# Fitting a helical minibinder to a response regulator receiver domain

The target was a response regulator receiver domain-containing protein from Rikenellaceae, and the sequence used may represent one domain of it.

Target sequence: MKILVVEDDEVTLKALEYRLRLSGYDISIASDGEVATKLIKGETFDLIVSDILMPHANGMELLNLVRREMKLSTPFIVMSFLGQPGNTRKAMEIGASDYVEKPIDVDELIAKIEKYKR

The site included a target helix bearing V11, T12, K14, A15, L16, Y18 and R19, with D9 in the loop before it. Alongside lay the F81–G83 loop and the stretch from E101 to E108, where acidic residues surround the nonpolar P103, I104 and V106. The 78-residue minibinder approached this surface with two helices.

Starting design: SKSRKEEEDDDDADDELLELLLQILDVMLSIMKRLRRRLRPDGDDEAAEAYKIFKRLYSGVKDLYRRIERRRRERRRQ

The predicted pose of the binder on its target:
């Protein structure tokens, strides 16, 4: 299962990558929206996990790219802080598949990822 | 000037330490998640203070990770 993880905190991203690879997933990472966009356009992913808010491109823009521009149904899980219910609701309306609350519990994230495994 | 063998040993030690720091960061994220869920709107000082302490600790461990990673990267460039 090939997963793209998008998170602007590069060290936190490395910690997530470490745990997810231990669980047997094929992980690609991006620390900003431009890298994420290039990866999404250049590769096929089975699932995308992305932070909603990032300094140089937010996860809403990535979600719109996948759902509206590329018209893909790829499972898309958004990561959000508690207290951002408007952003989470908006992401779900655009077509996000699920969400997880930050700080990320990786076991919770894995349980959500497993829902979309074929 | 270090020998090639000594540089390889330093890289291996840094790689091991970086992996351990990632394990620590993962555990700290789990702890922060549990503390976050216990926060009260009325300003429960105990849970809020513990969360604040762990956020600072998490930031410190990230900084240590970056310093060791930078040191390893600079050594490999030479």
């Amino acid at each position: 299962m090939k997963i793209l993880v998008v998170e602007d905190d590069e060290v936190t991203l490395k910690a997530l990558e470490y745990r997810l690879r231990l669980s047997g997933y094929d992980i690609s990472i991006a620390s900003d929206g431009e890298v994420a966009t290039k990866l999404i356009k250049g590769e096929t992913f089975d699932l995308i996990v992305s932070d909603i808010l990032m300094p140089h491109a937010n996860g809403m823009e990535l979600l719109n790219l996948v759902r509206r521009e590329m018209k893909l149904s790829t499972p898309f899980i958004v990561m959000s802080f508690l207290g951002q219910p408007g952003n989470t609701r908006k992401a779900m309306e655009i077509g996000a598949s699920d969400y997880v609350e930050k700080p990320i519990d990786v076991d919770e994230l894995i349980a959500k990822i497993e829902k979309y495994k074929r | 000037s270090k020998s090639r063998k000594e540089e390889e040993d330093d890289d291996d030690a840094d790689d091991e330490l970086l992996e351990l720091l990632l394990q620590i960061l993962d555990v700290m994220l789990s702890i922060m998640k549990r503390l976050r869920r216990r926060l009260r709107p009325d300003g429960d000082d105990e849970a809020a203070e513990a969360y604040k302490i762990f956020k600072r600790l998490y930031s410190g461990v990230k900084d240590l990770y970056r310093r060791i990673e930078r040191r390893r990267r600079e050594r490999r460039r030479q």

All structures and binding effects described here were computed, and none has been checked by experiment. In each round, a script made changes to the running best, initially the starting design.

## Round 1

E19A+D26E+L29R+K33H gave a large predicted loss. In the starting binder, E19 had hydrogen-bonded to target Y18, while D26 and K33 had formed salt bridges with target R19 and E108, respectively. The variant could not be placed reliably on the target, and the loss could not be assigned to any one change.

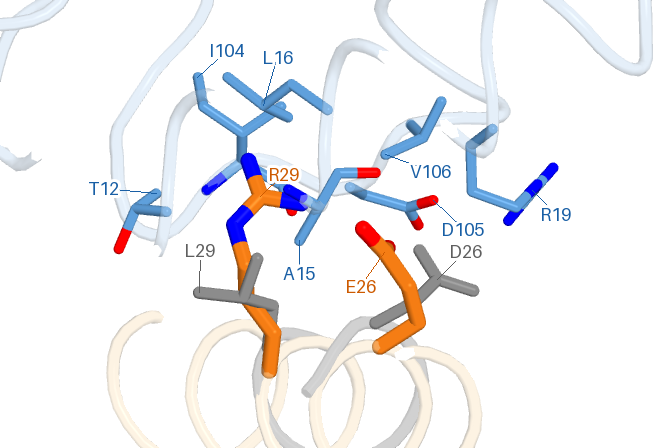
D26E and L29R overlaid on the earlier pose, with old side chains gray, new ones orange and target residues, including R19 and I104, blue. Only one of the repeated predictions is pictured each time, with dashes for its possible hydrogen bonds; the text follows the consensus of the predictions, so the two can differ.

## Round 2

L29D was computed to be strongly unfavorable. The leucine, on the binder's first helix, had only grazed target T12, P103 and I104, yet with aspartate no dependable binding arrangement emerged. A charge is costly to remove from water, and these largely nonpolar surroundings probably offered little compensation.

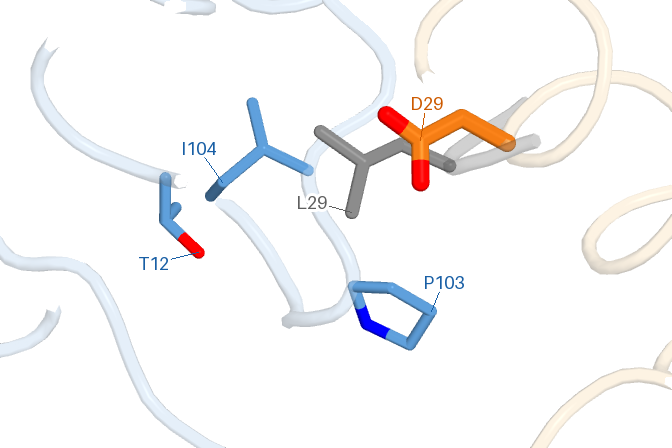
L29D beside target T12, P103 and I104.

## Round 3

Q23L+D26I+R36L+Y58F was far inferior by the score. These changes removed the binder groups that had hydrogen-bonded to target Y18 and T12 and paired with target R19, and replaced an arginine resting on target P103. The more hydrophobic face found no convincing fit, though the responsible change remained unclear.

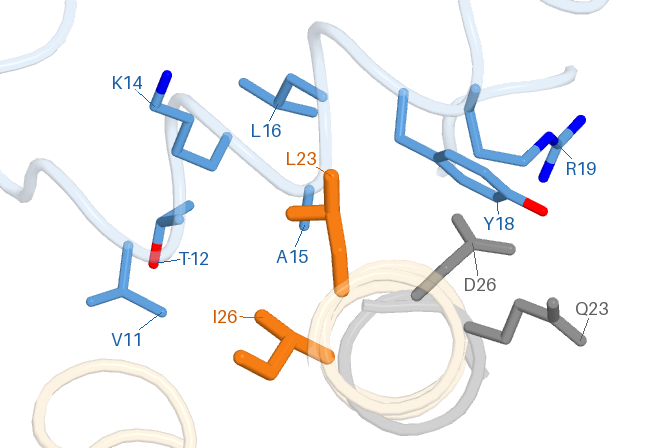
D26I and Q23L superimposed on the earlier pose, near target A15, Y18 and R19.

## Round 4

Y65W brought a large predicted loss. The tyrosine, on the binder's second helix, had lain against target V11, whereas the tryptophan variant had no well-defined placement. The larger double ring may have been difficult to accommodate there.

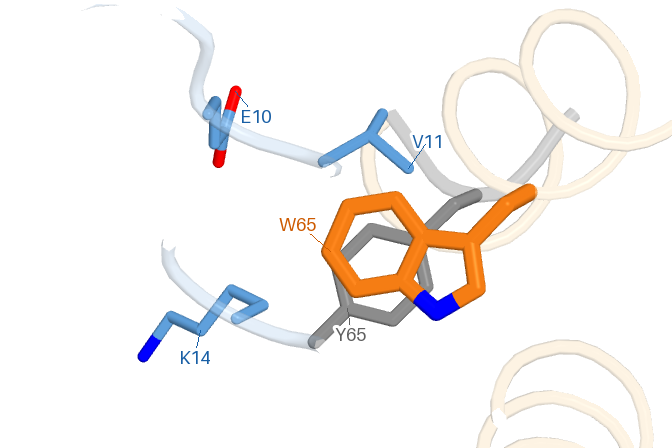
Y65W with target E10, V11 and K14.

## Round 5

K33S brought a large predicted gain and became the running best. On the first helix, lysine had hydrogen-bonded to the target backbone at E101 and P103, leaned on P103 and paired with target E108. Serine kept the backbone bond to P103 and settled against target D105, while binder Y51 gained contact with P103.

A short hydrogen-bond donor may have let the helices sit more snugly against this loop, outweighing the lost salt bridge.

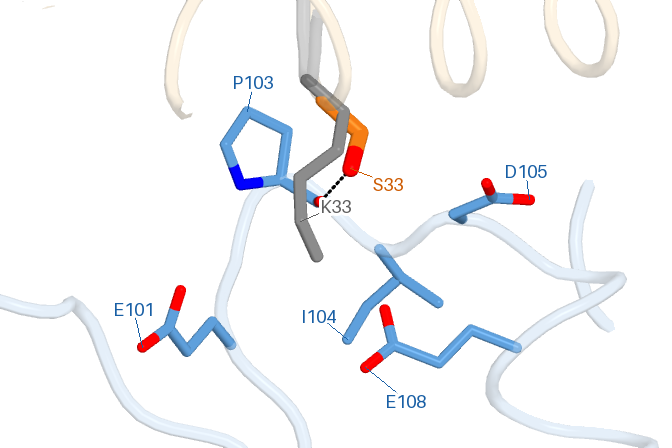
K33S among target E101, P103, D105 and E108.

## Round 6

L29P+Y58F was computed to be highly unfavorable, and the modeled complex became unreliable. Phenylalanine lacked the hydroxyl through which binder Y58 had bonded to target T12. Proline, which cannot donate a backbone hydrogen bond, may also have distorted the first helix, but the two effects were not separated.

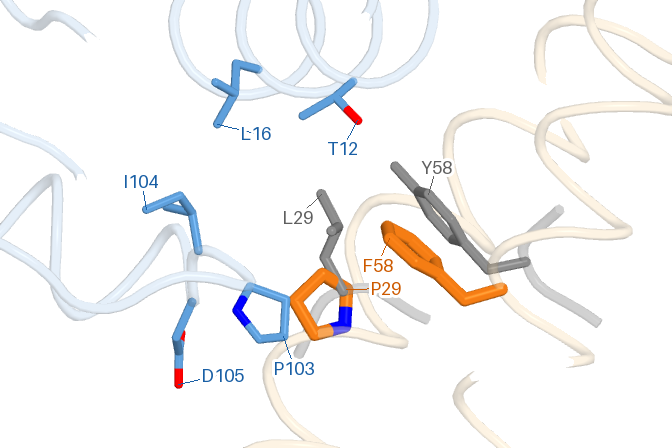
L29P and Y58F near target T12, L16 and I104.

## Round 7

R36S was essentially neutral by the score and was not kept. The binder's arginine had rested on target P103, which the shorter serine scarcely reached. That packing therefore seemed to contribute little.

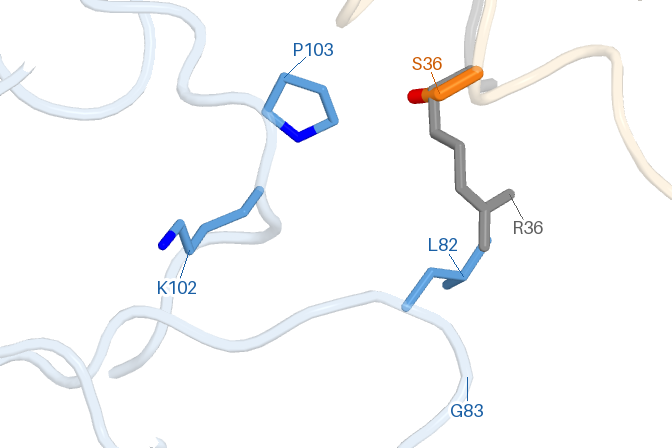
R36S beside target L82, K102 and P103.

## Round 8

By the score, L22W was far inferior to the running best. The first-helix leucine had nestled among target K14, A15 and Y18, and the tryptophan variant yielded no trustworthy complex. The space along this target helix probably suited a branched aliphatic side chain better than a broad, rigid ring.

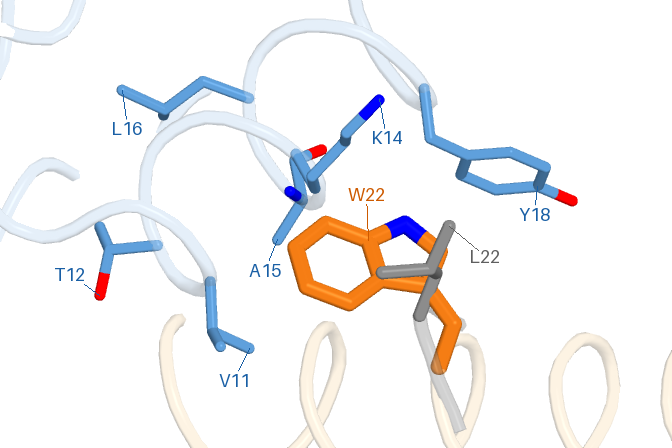
L22W laid over the earlier pose, with target K14, A15 and Y18.

## Round 9

D26L+L29M+S30K+R40Y was computed to be favorable, and all four first-helix changes were carried forward. Binder L26 gave up the salt bridge to target R19 but packed against target A15, Y18, R19 and V106. Binder M29 made light contact with a wider patch than leucine had, now including target A15, L16 and V106.

Where serine had only brushed the surface, binder K30 formed salt bridges with target D105 and D107. Binder Y40 reached target L82, whereas arginine had lacked a steady partner. Matching nonpolar surfaces and opposite charges plausibly explained the gain, although no single change could be credited.

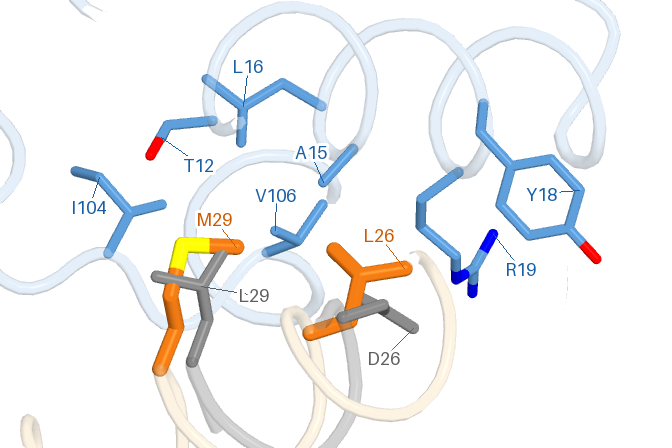
D26L and L29M facing target A15, L16, Y18, R19 and V106.

## Round 10

R34T produced no appreciable predicted gain or loss, so the running best stood. Neither side chain at this first-helix position engaged the target consistently. Nearby, binder R37 lost its salt bridge to target E101, apparently at little cost.

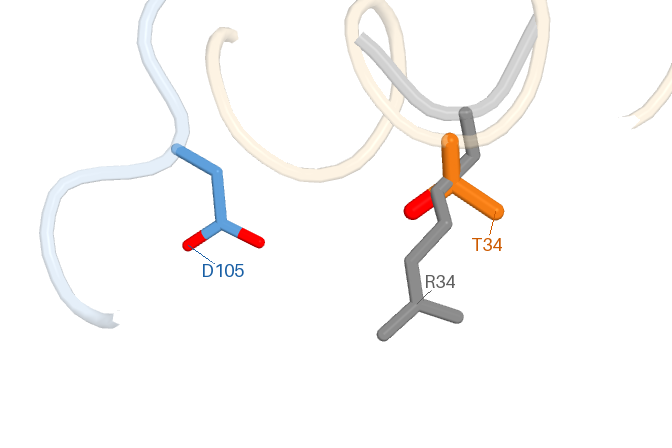
R34T and target D105.

## Round 11

K2P+P41D+Y58W+R70A was about level with the running best by the score and was set aside. Binder positions 2, 41 and 70 had no lasting target contact before or after. Binder W58 lost the hydrogen bond to target T12 and only skimmed it and D9, while binder M29 gained packing against target I104. The hydrogen bond thus appeared dispensable, at least in this combination.

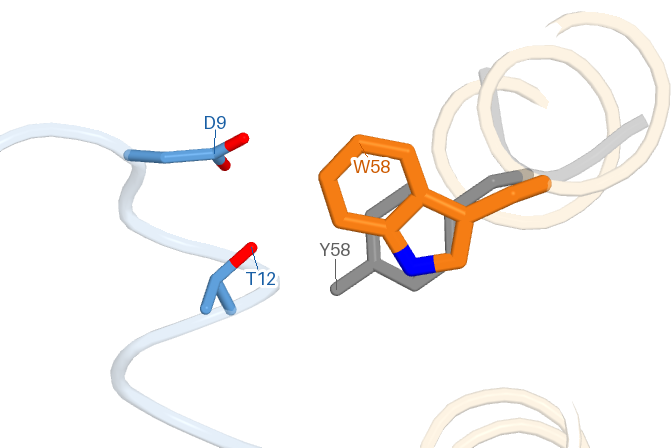
Y58W next to target D9 and T12.

## Round 12

E19K+L26Y+Y40L+Y65L resulted in a predicted loss. Binder K19 still lay against target Y18 but lacked the hydrogen bond, and binder Y26 lost leucine's contacts with target A15 and V106. Binder L40 no longer held target L82, although binder L65 stayed against target V11.

Elsewhere, salt bridges to target D105 and E101 disappeared, as did binder R36's packing on target P103. New contacts with target K14, A15 and L16 evidently did not offset these scattered losses.

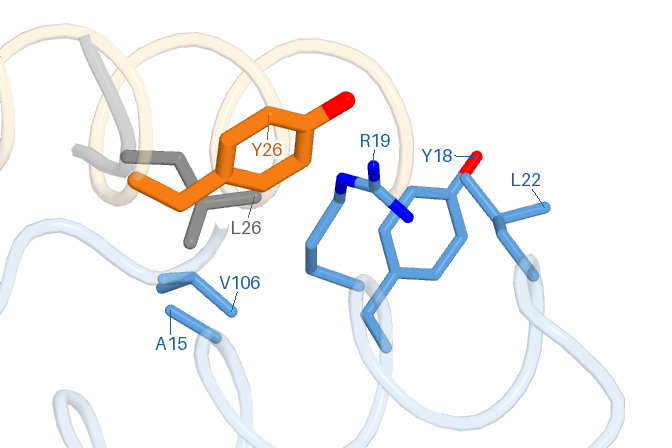
L26Y with target A15, Y18, R19 and V106.

## Round 13

M29R+R37H was computed to be strongly unfavorable, leaving the binder's placement uncertain. Arginine introduced a charge where methionine had faced mostly nonpolar target residues, including L16, I104 and V106. Histidine, shorter and usually neutral, was unlikely to preserve binder R37's salt bridges with target E101 and E108. Either change could have caused the loss.

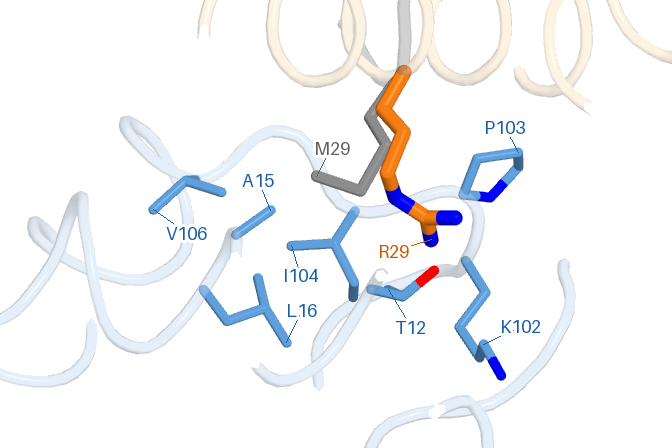
M29R superimposed on the earlier pose, near target L16, P103, I104 and V106.

## Round 14

R36S+P41Y was superior by the score, and both changes entered the running best. Binder S36 traded arginine's packing on target P103 for glancing contacts with target L82, K102 and P103. Binder Y41 lay against target L82, whereas proline had made no steady contact.

Because R36S alone had been neutral in round 7, the tyrosine was the likelier source of the gain, perhaps by covering more of that leucine. The earlier test had, however, used a different background.

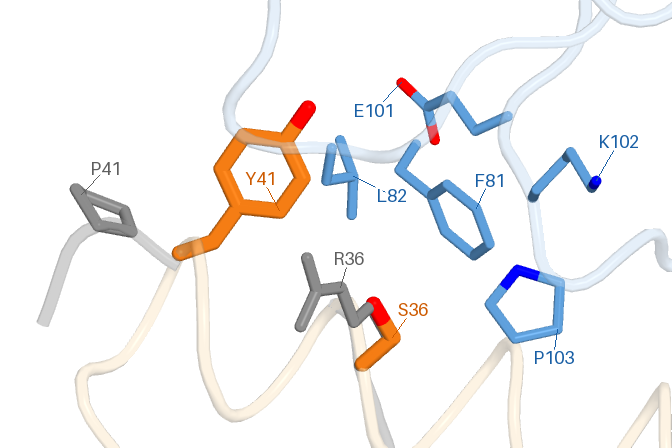
R36S and P41Y beside target F81, L82 and P103.

## Round 15

E19I+L25F+K30F+S33R was inferior by the score. Binder I19 lost the hydrogen bond to target Y18, and binder F30 lost the salt bridges to target D105 and D107. In return, binder F25 packed more fully against target V11, T12 and A15.

Binder R33 exchanged serine's backbone bond to target P103 for packing there and salt bridges with target E101 and E108, while binder R37 lost its own bridge to E108. The arginines may have competed, though the four changes could not be disentangled.

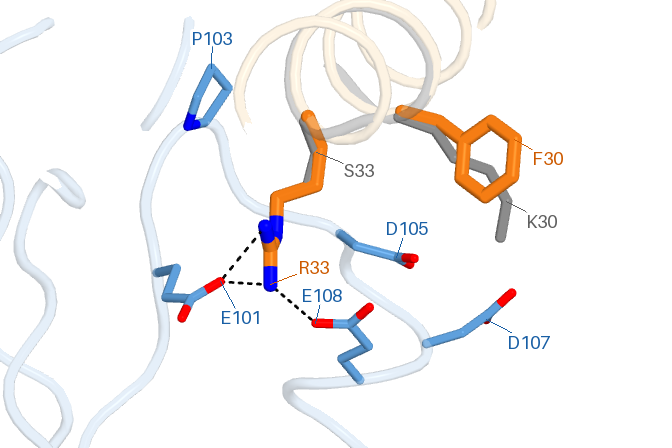
S33R and K30F among target E101, P103, D105, D107 and E108.

## Round 16

L22F led to a large predicted loss. Like leucine, phenylalanine contacted target K14, A15 and Y18, but binder E19 lost its hold on Y18 and binder Q23 lost its hydrogen bond to it. New contacts from binder M29, S33 and R37 did not compensate. Together with round 8, this suggested that aromatic bulk here disturbed the fit around target Y18.

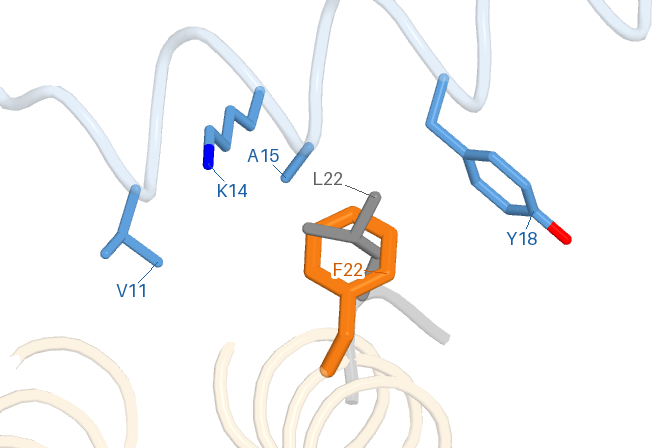
L22F against target V11, K14, A15 and Y18.

## What the target wants from a binder

The best design overall came from round 14 and carried D26L+L29M+S30K+K33S+R36S+R40Y+P41Y. It was far superior to the start by the score, and its interface was modeled with confidence.

Final design: SKSRKEEEDDDDADDELLELLLQILLVMMKIMSRLSRRLYYDGDDEAAEAYKIFKRLYSGVKDLYRRIERRRRERRRQ

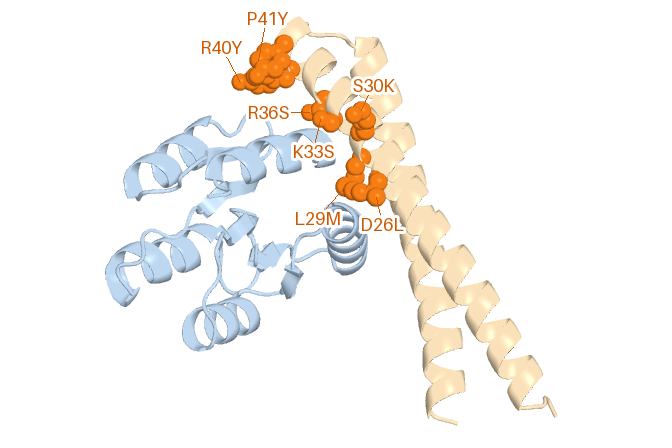
The final complex, with the target pale blue, the binder pale orange and side chains that differ from the start as orange spheres.

Along the target helix, the predictions favored moderately sized nonpolar side chains: leucine at binder position 22 and, as part of a combined change, leucine at 26 and methionine at 29. Binder E19 and Q23 supplied hydrogen bonds to target Y18. On the second helix, binder K62, Y65 and R66 covered target V11, with K62 also pairing with target D9.

Opposite the target's P103 loop, the clearest predicted preference was for a small hydrogen-bond donor, serine, at binder position 33, with binder M32 and Y51 packed against the proline. The favored design also placed positive charges at positions 30 and 37 against the target's acidic residues, and tyrosines at 40 and 41 over target L82, although that evidence came from grouped changes. Binder positions 34 and 36 tolerated small polar residues.

The predictions argued against aromatic rings at binder position 22, aspartate at 29 and tryptophan at 65. Less directly, they disfavored arginine or proline at 29 and large side chains at 33.